Interviewer: What chemical problem does this site pose?

Designer: The target, a bacterial DNA primase/polymerase bifunctional N-terminal domain-containing protein, mixes hydrophobic side chains with acidic groups and exposed loop backbone. A binder has to cover the greasy parts without leaving buried polar groups unpaired. All structures and binding changes here are computed, not measured.

Interviewer: The target sequence is: MKSFLLNRNNKPIVLWGLIPQGTFFEGKIPEDYRLAVAPSSNMIVIDVDVKDNKNGFNHIPEPLLIELNNTFNYQTKSGGRHYWLVYTGDKTLLNRATKYGIDLRIGHKGNNCGGYVKYYHDKDIRECIHLINDSSSQLNKWIETLFT

The starting antibody Fv is: VH: DVQLQESGPSLVKPSQTLSLTCSVTGDSSWLLYSSWIRKFPGNRLEYMGYVFFFRRRYYNPSLKSRISITRDTSKNQYYLDLNSVTTEDTATYYCANARYKYWGQGTLVTVSA VL: DIVLTQSPATLSVTPGNSVSLSCRASQSVGKRFHWYQQKSHESPRLLIKYASRLVSGIPSRFSGSGSGTDFTLSINSVETEDFGMYFCQQNYKRQQTFGGGTKLEIK

Predicted structure:
Amino acid sequence: MKSFLLNRNNKPIVLWGLIPQGTFFEGKIPEDYRLAVAPSSNMIVIDVDVKDNKNGFNHIPEPLLIELNNTFNYQTKSGGRHYWLVYTGDKTLLNRATKYGIDLRIGHKGNNCGGYVKYYHDKDIRECIHLINDSSSQLNKWIETLFT
Amino acid sequence: DVQLQESGPSLVKPSQTLSLTCSVTGDSSWLLYSSWIRKFPGNRLEYMGYVFFFRRRYYNPSLKSRISITRDTSKNQYYLDLNSVTTEDTATYYCANARYKYWGQGTLVTVSA
Amino acid sequence: DIVLTQSPATLSVTPGNSVSLSCRASQSVGKRFHWYQQKSHESPRLLIKYASRLVSGIPSRFSGSGSGTDFTLSINSVETEDFGMYFCQQNYKRQQTFGGGTKLEIK
């Protein structure tokens, strides 16, 4: 995992792809800047969006949404959510967005440098009582349908 | 792999602050839920809390006014400070990750006059 | 807090016999439930994760079962190296808790 700053325009202030794994920004975050976090190689973030006529929650089967709500998660500024998981499947996943308002951010794996998420460190983030969990086989099948 | 090792005093007087260091070697997976756990005489285990790399901390409510867990990533270390100790804080202290795979050797801390 | 109650507190067994250790949670933890062994003067050793998943390097005579509130650790044909303390743990909530332990001793 690694972290770095995004400026007021949500652009990385450094060449984040070149930052070594295990490098974390620890300083004071300037006003209107955001922390960005890139997952570890076996971690994923499911980014559910509720913006621009998209509601990603409408595309998640209820049993899987219950599972997602039991891993580390928080509300985004736009009202969506980030769900952090250790991916236990064996498929090569794509770091991409869907037309449904569900995006996947993956860690670096092979020649794929992966992606990052904005981490919301202000008062809009609700405290989560759950730790990052391993994905179930049922959740993996759904993820693989969307991101392979 | 990750290796964790506790260091600090083995004897602390009542009312003092207990300060321990966890030194980490290996990959950065330890940065998720850098934790402290203690084992009392009589084999009771207590989860004390963690520091998370998003500046999030969690402390056991029974300790919340006395405990601080901090991290220095440049030294590959994280720390426990437990204020105002009593003889009831005598225990073996372990650093561990919250995902249970990696435990330090443990360090016995005795609180006595 | 989620209270984990282990039973029995002490279990005496002749090597070669099989045993089961019980742990009950005060509320559902799903499968976010784990088993540890701790021998004298050693750190806890993870045996079973997520109720039933055997950790790499742990002998296959260990197995786990359960979901929700009732969990069992089974040891098929106990060996002399298996004597010691066994703890259950939940990490369903960030306030993680441990059971009081079961001492497995030679009969």

How do we tell their residues apart?

Designer: Antibody residues are marked heavy or light, and the rest are the target's. Numbering runs sequentially along each chain, with no antibody scheme.

Interviewer: Is heavy L32W + light R94V predicted to strengthen or weaken binding?

Designer: To weaken it greatly. In CDR-L3, light V94 still touches I129 but loses arginine's backbone hydrogen bond there and its salt bridge with E127. In CDR-H1, heavy W32 keeps M1 and M43 and reaches I132, while heavy Y33 loses its hold on I132. The larger ring may displace its neighbour, but either swap could be responsible.

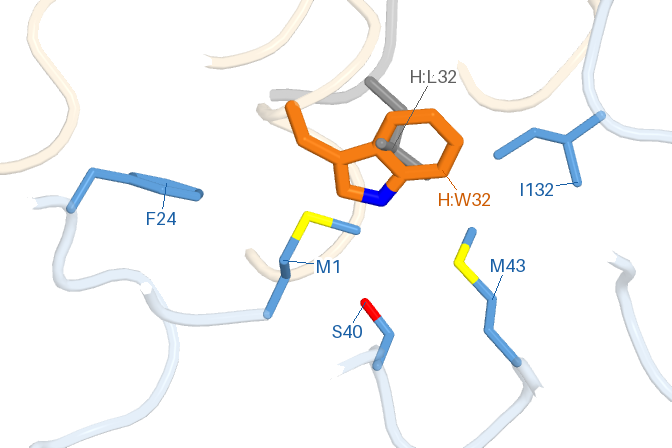
Heavy L32W is shown with the old side chain gray, the new one orange, and target residues including M1, M43 and I132 blue. These views use one predicted model apiece and draw its polar contacts as dashes; a bond that most other predictions lack is treated as absent in the text.

Interviewer: Is binding worse or better with heavy A98V + heavy R99G + light Y50W?

Designer: Worse, as modelled, and the pose shifts. In CDR-H3, heavy 98 has no stable contact either way, while glycine at heavy 99 gives up a salt bridge with D134 and a hydrogen bond to the I132 backbone. Light W50, in CDR-L2, still bonds to N133 but trades packing against D134 for N70.

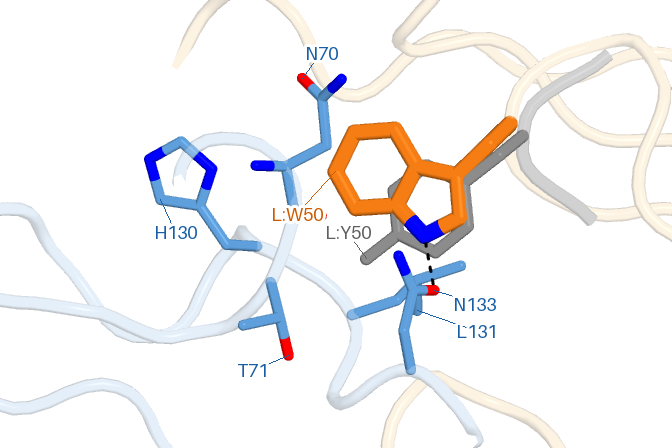
Light Y50W is shown near target N70 and N133, with the old binder laid onto the new pose.

Interviewer: Up, down or flat: how does heavy Y50T + heavy R56L + light R53H affect binding?

Designer: Far down, by prediction. In CDR-H2, heavy T50 no longer reaches L131, and heavy L56 exchanges a hydrogen bond to Y119 for packing against F72, I125 and R126. Light H53 loses a salt bridge with D134. The new contacts apparently cannot cover the losses.

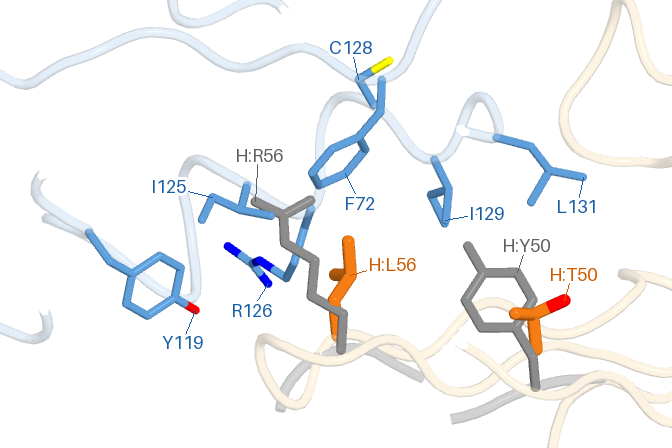
Heavy R56L + heavy Y50T is shown with target F72, Y119, I125 and L131.

Interviewer: Would heavy Y33K + light R32M lose grip?

Designer: Yes, its predicted grip loosens sharply. Heavy Y33 lay against L131 and I132 and bonded to the I132 backbone, while light R32, in CDR-L1, bonded to the backbone of N70 and L131. The variant cannot be placed reliably, so its contacts are unknown.

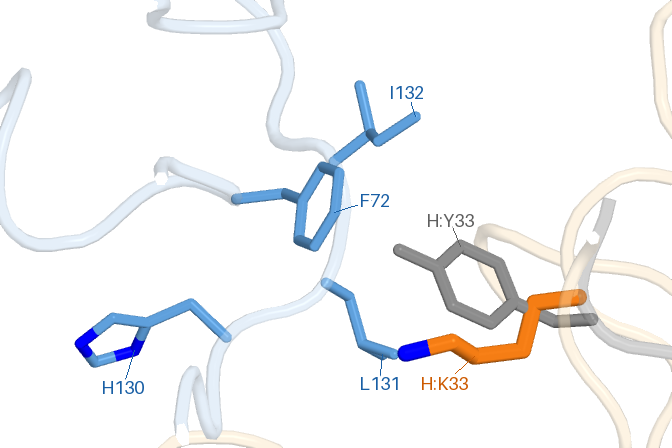
Heavy Y33K is shown with target F72, H130, L131 and I132.

Interviewer: Should heavy R55G + heavy R56P + light K93N strengthen or weaken binding?

Designer: Neither; predicted binding stays about the same. Heavy G55 drops the hydrogen bonds to the E26 and G27 backbone, heavy P56 leaves Y119 for I125, and light N93 only grazes I129, where lysine packed. Those long, flexible side chains seem dispensable here. The starting design remains the current lead.

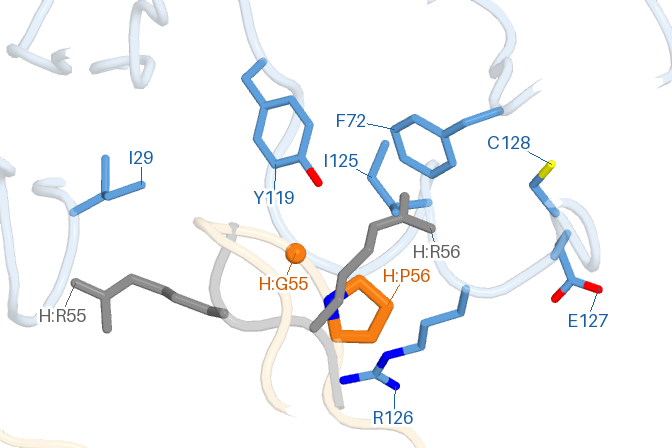
Heavy R56P + heavy R55G is shown near target I29, Y119 and I125.

Interviewer: Is binding worse or better with heavy S29D + light R32N + light R53K?

Designer: Better, in the prediction, so this becomes the current lead. Heavy D29 gives CDR-H1 a hydrogen bond to S40, where serine had no lasting contact. Light N32 bonds to N133 in place of the N70 and L131 backbone, and light K53 gives up the D134 salt bridge. Short polar groups may suit these loops because they lose less freedom on binding, though no swap is tested alone.

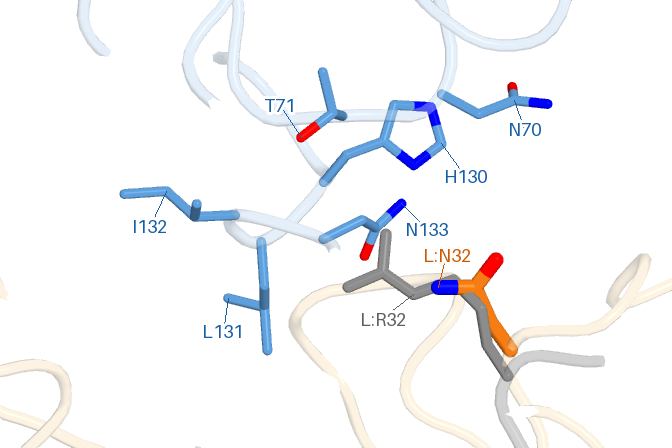
Light R32N is shown with target N70, L131 and N133.

Interviewer: From that lead, is heavy R55Q + heavy R99E + light N32Y up, down or flat?

Designer: Flat, as computed, so it is not kept. Heavy Q55 lets go of E26 and G27, and heavy E99 puts a negative charge beside D134, replacing a salt bridge. Light Y32 trades its predecessor's hydrogen bond for packing against N70 and N133. That might compensate, but the contacts do not really explain why the repulsion is tolerated.

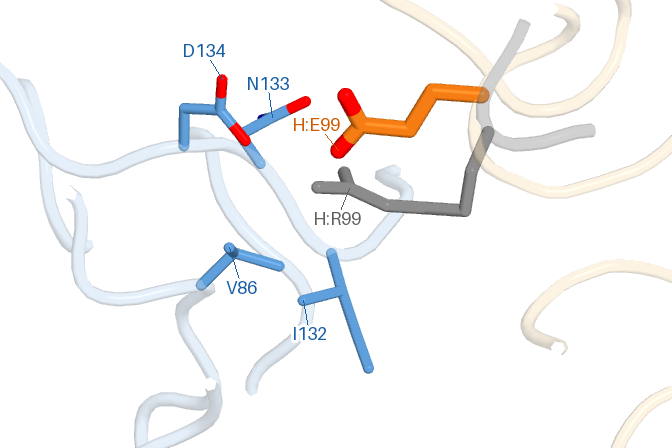
Heavy R99E is shown with target V86, I132 and D134.

Interviewer: Would light Y50V + light Y92G lose grip?

Designer: Yes, it is expected to loosen greatly. Light Y50 covered N133 and D134 and bonded to the D134 backbone, whereas valine hardly reaches. Light Y92, in CDR-L3, packed against and bonded to both N70 and H130, whereas glycine only skims the surface. Removing both rings probably leaves this stretch poorly covered.

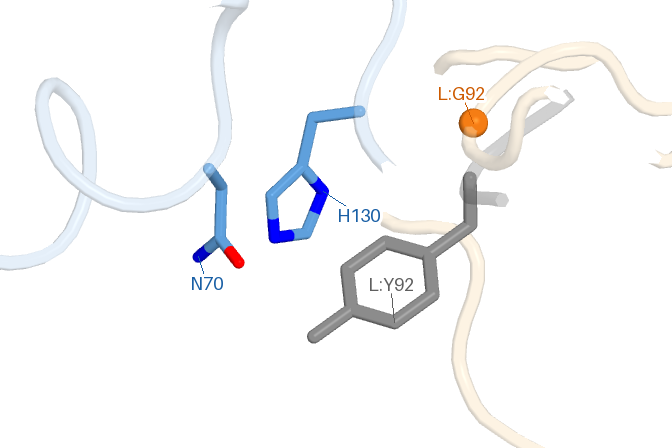
Light Y92G is shown with target N70 and H130.

Interviewer: Is heavy S28G + heavy F53Y + light Y50L predicted to strengthen or weaken binding?

Designer: To weaken it greatly. Heavy G28 loses Q21. Heavy Y53 keeps M1 and F24 and exchanges W84 for V37, bringing a hydroxyl into greasy surroundings. Light L50 touches D134 but loses N133 and the hydrogen bond. Either burying that hydroxyl or removing the light-chain tyrosine could be costly.

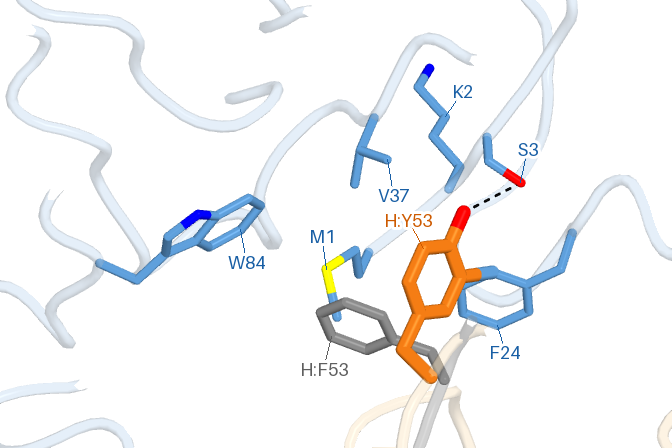
Heavy F53Y is shown among target M1, F24, V37 and W84.

Interviewer: Is binding worse or better with heavy R55G + light N91F?

Designer: Predicted to be worse. Heavy G55 again loses E26 and G27. Light F91 makes only glancing contact, as asparagine did, and light N32 loses its bond to N133. Since heavy R55G was tolerated in another combination, I suspect the added ring disturbs its neighbours.

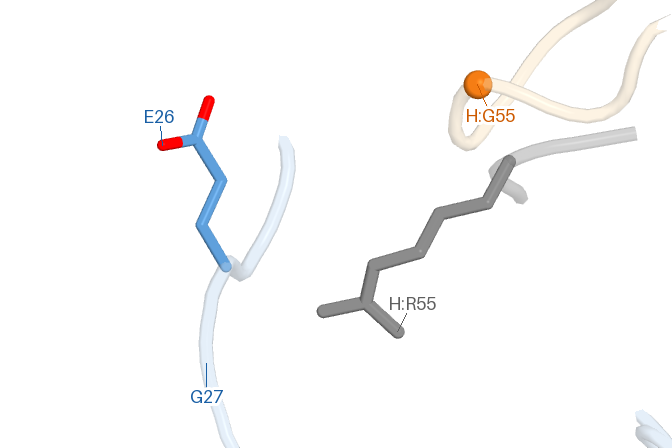
Heavy R55G is shown with target E26 and G27.

Interviewer: Up, down or flat for heavy S28G + heavy F54W?

Designer: Flat, in the model. Heavy F54 lay against L35, V37 and Y119; tryptophan drops V37 and adds E26, I29 and H121. Meanwhile heavy G28 loses Q21, and light K49 loses a salt bridge with D134. The broader ring brings no net gain in this pairing, and the current lead stays.

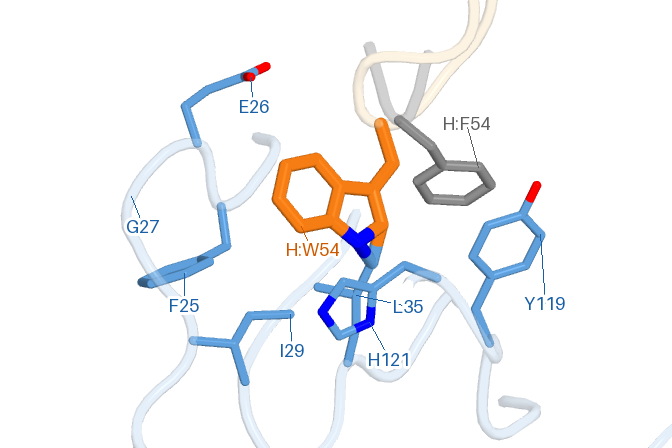
Heavy F54W is shown with target E26, I29, L35, Y119 and H121.

Interviewer: Would heavy R55Q + light Y50R + light Y92G lose grip?

Designer: Yes, its modelled grip loosens. Heavy Q55 merely brushes E26, and light G92 again gives up its hold on N70 and H130. Light R50 rests against D134 without forming a salt bridge, and loses tyrosine's hydrogen bond and N133 contact. Opposite charges still need suitable geometry to pair.

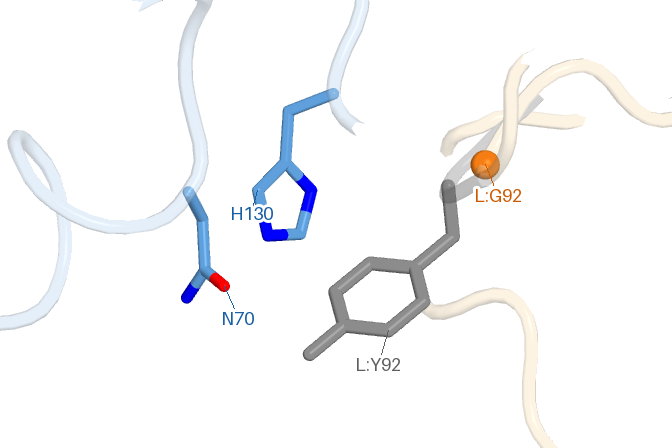
Light Y92G is shown beside target N70 and H130.

Interviewer: Should light N32Y + light Y50H + light Q96R strengthen or weaken binding?

Designer: It is predicted to weaken it a great deal. Light Y32 packs against N70 and N133 without asparagine's hydrogen bond, and light H50 keeps only the D134 packing. Light R96 touches L131 as glutamine did, but places a charge against a hydrophobic side chain. That charge and the lost tyrosine are both plausible causes.

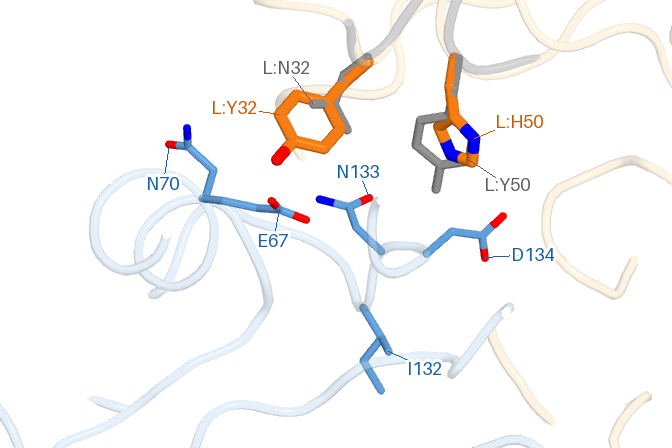
Light Y50H + light N32Y is shown with target N70, N133 and D134.

Interviewer: Is binding worse or better with heavy Y33I + heavy R56S?

Designer: Far worse, by prediction. Heavy I33 keeps L131 but loses the packing and hydrogen bond at I132, and heavy S56 no longer reaches F72 or R126. Proline was tolerated at heavy 56, which points toward the missing tyrosine, although proline did retain some packing.

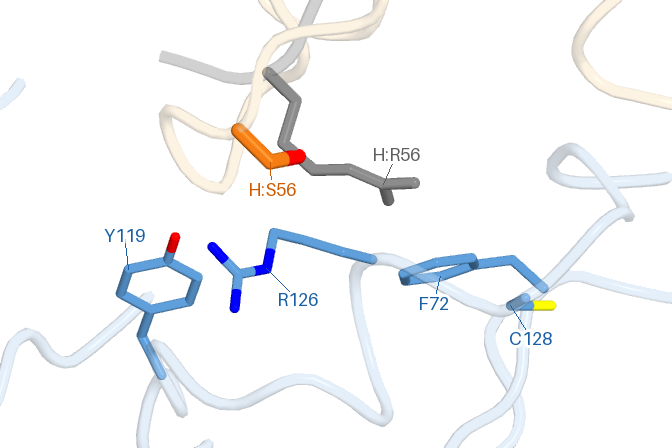
Heavy R56S is shown with target F72, Y119 and R126.

Interviewer: Up, down or flat for heavy W30N + light Y92L?

Designer: Up, as computed, and both swaps join the current lead. Heavy W30 had no stable contact, and asparagine just brushes N42. Light L92 loses the hydrogen bond to N70 but keeps the packing against N70 and H130 and its backbone bond to H130. Heavy R56 also regains its bond to Y119. Shedding an idle ring may help the loops settle, but the contacts give no clear cause.

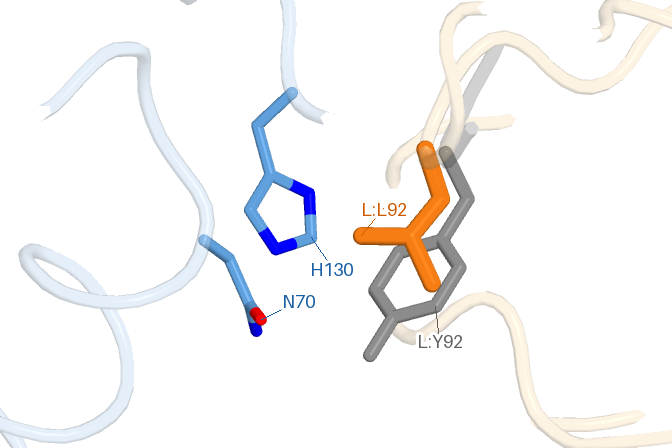
Light Y92L is shown with target N70 and H130.

Interviewer: Would heavy F54L + light K31R + light Q95H lose grip?

Designer: No, its predicted grip stays about the same, and the swaps are not kept. Heavy L54 touches V37 and Y119 in place of I29, L35 and H121. Light R31, where lysine had no stable contact, gains a salt bridge with E67 and a bond to the D134 backbone. Light 95 stays uninvolved. Extra polar contacts may merely repay the cost of displacing water.

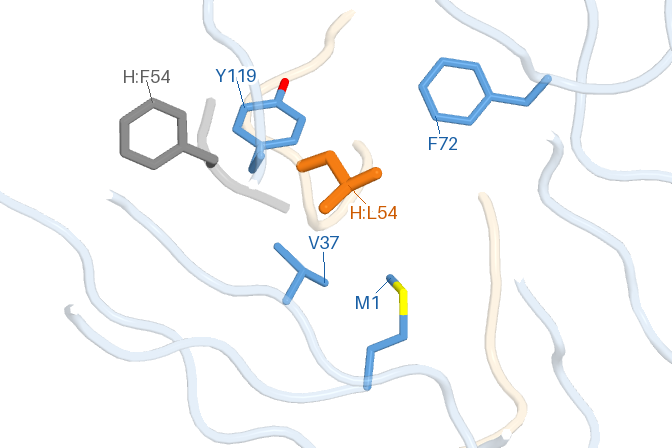
Heavy F54L is shown near target V37 and Y119, with the old binder laid onto the new pose.

Interviewer: Which design comes out best overall?

Designer: The one carrying heavy S29D + heavy W30N + light R32N + light R53K + light Y92L. It is predicted to bind far better than the start, with a confidently modelled interface.

Its sequence is: VH: DVQLQESGPSLVKPSQTLSLTCSVTGDSDNLLYSSWIRKFPGNRLEYMGYVFFFRRRYYNPSLKSRISITRDTSKNQYYLDLNSVTTEDTATYYCANARYKYWGQGTLVTVSA VL: DIVLTQSPATLSVTPGNSVSLSCRASQSVGKNFHWYQQKSHESPRLLIKYASKLVSGIPSRFSGSGSGTDFTLSINSVETEDFGMYFCQQNLKRQQTFGGGTKLEIK

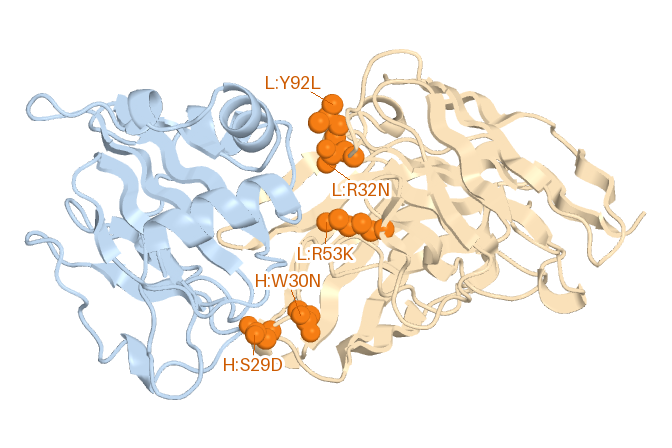
The whole final complex is shown with the target pale blue, the binder pale orange, and side chains that differ from the start as orange spheres.

Interviewer: What does this target want from a binder?

Designer: The predictions favor close packing and hydrogen bonds along I129 to D134. They favor tyrosine at heavy 33 and light 50, where one side chain both covers the surface and bonds to target backbone. Every variant replacing either fares worse, though always alongside other swaps. Light 92 seems to need some bulk against N70 and H130, and leucine suffices. Heavy Y50 and light Q96 cover L131, while light R94 pairs with the I129 backbone.

On the hydrophobic patch, the favored design has heavy L32 against M43 and heavy F53 against M1, F24, V37 and Y119. Heavy 54 appears to accept phenylalanine, tryptophan or leucine. Short polar residues at heavy 29 and light 32 meet S40 and N133, while the arginines at heavy 55, 56 and 99 look replaceable in some combinations.

The predictions discourage glycine at light 92 and, more tentatively, extra bulk at heavy 32 or light 91, a hydroxyl at heavy 53, and a charge at light 96. They favor preserving the snug fit and the bonds to target backbone over collecting more salt bridges.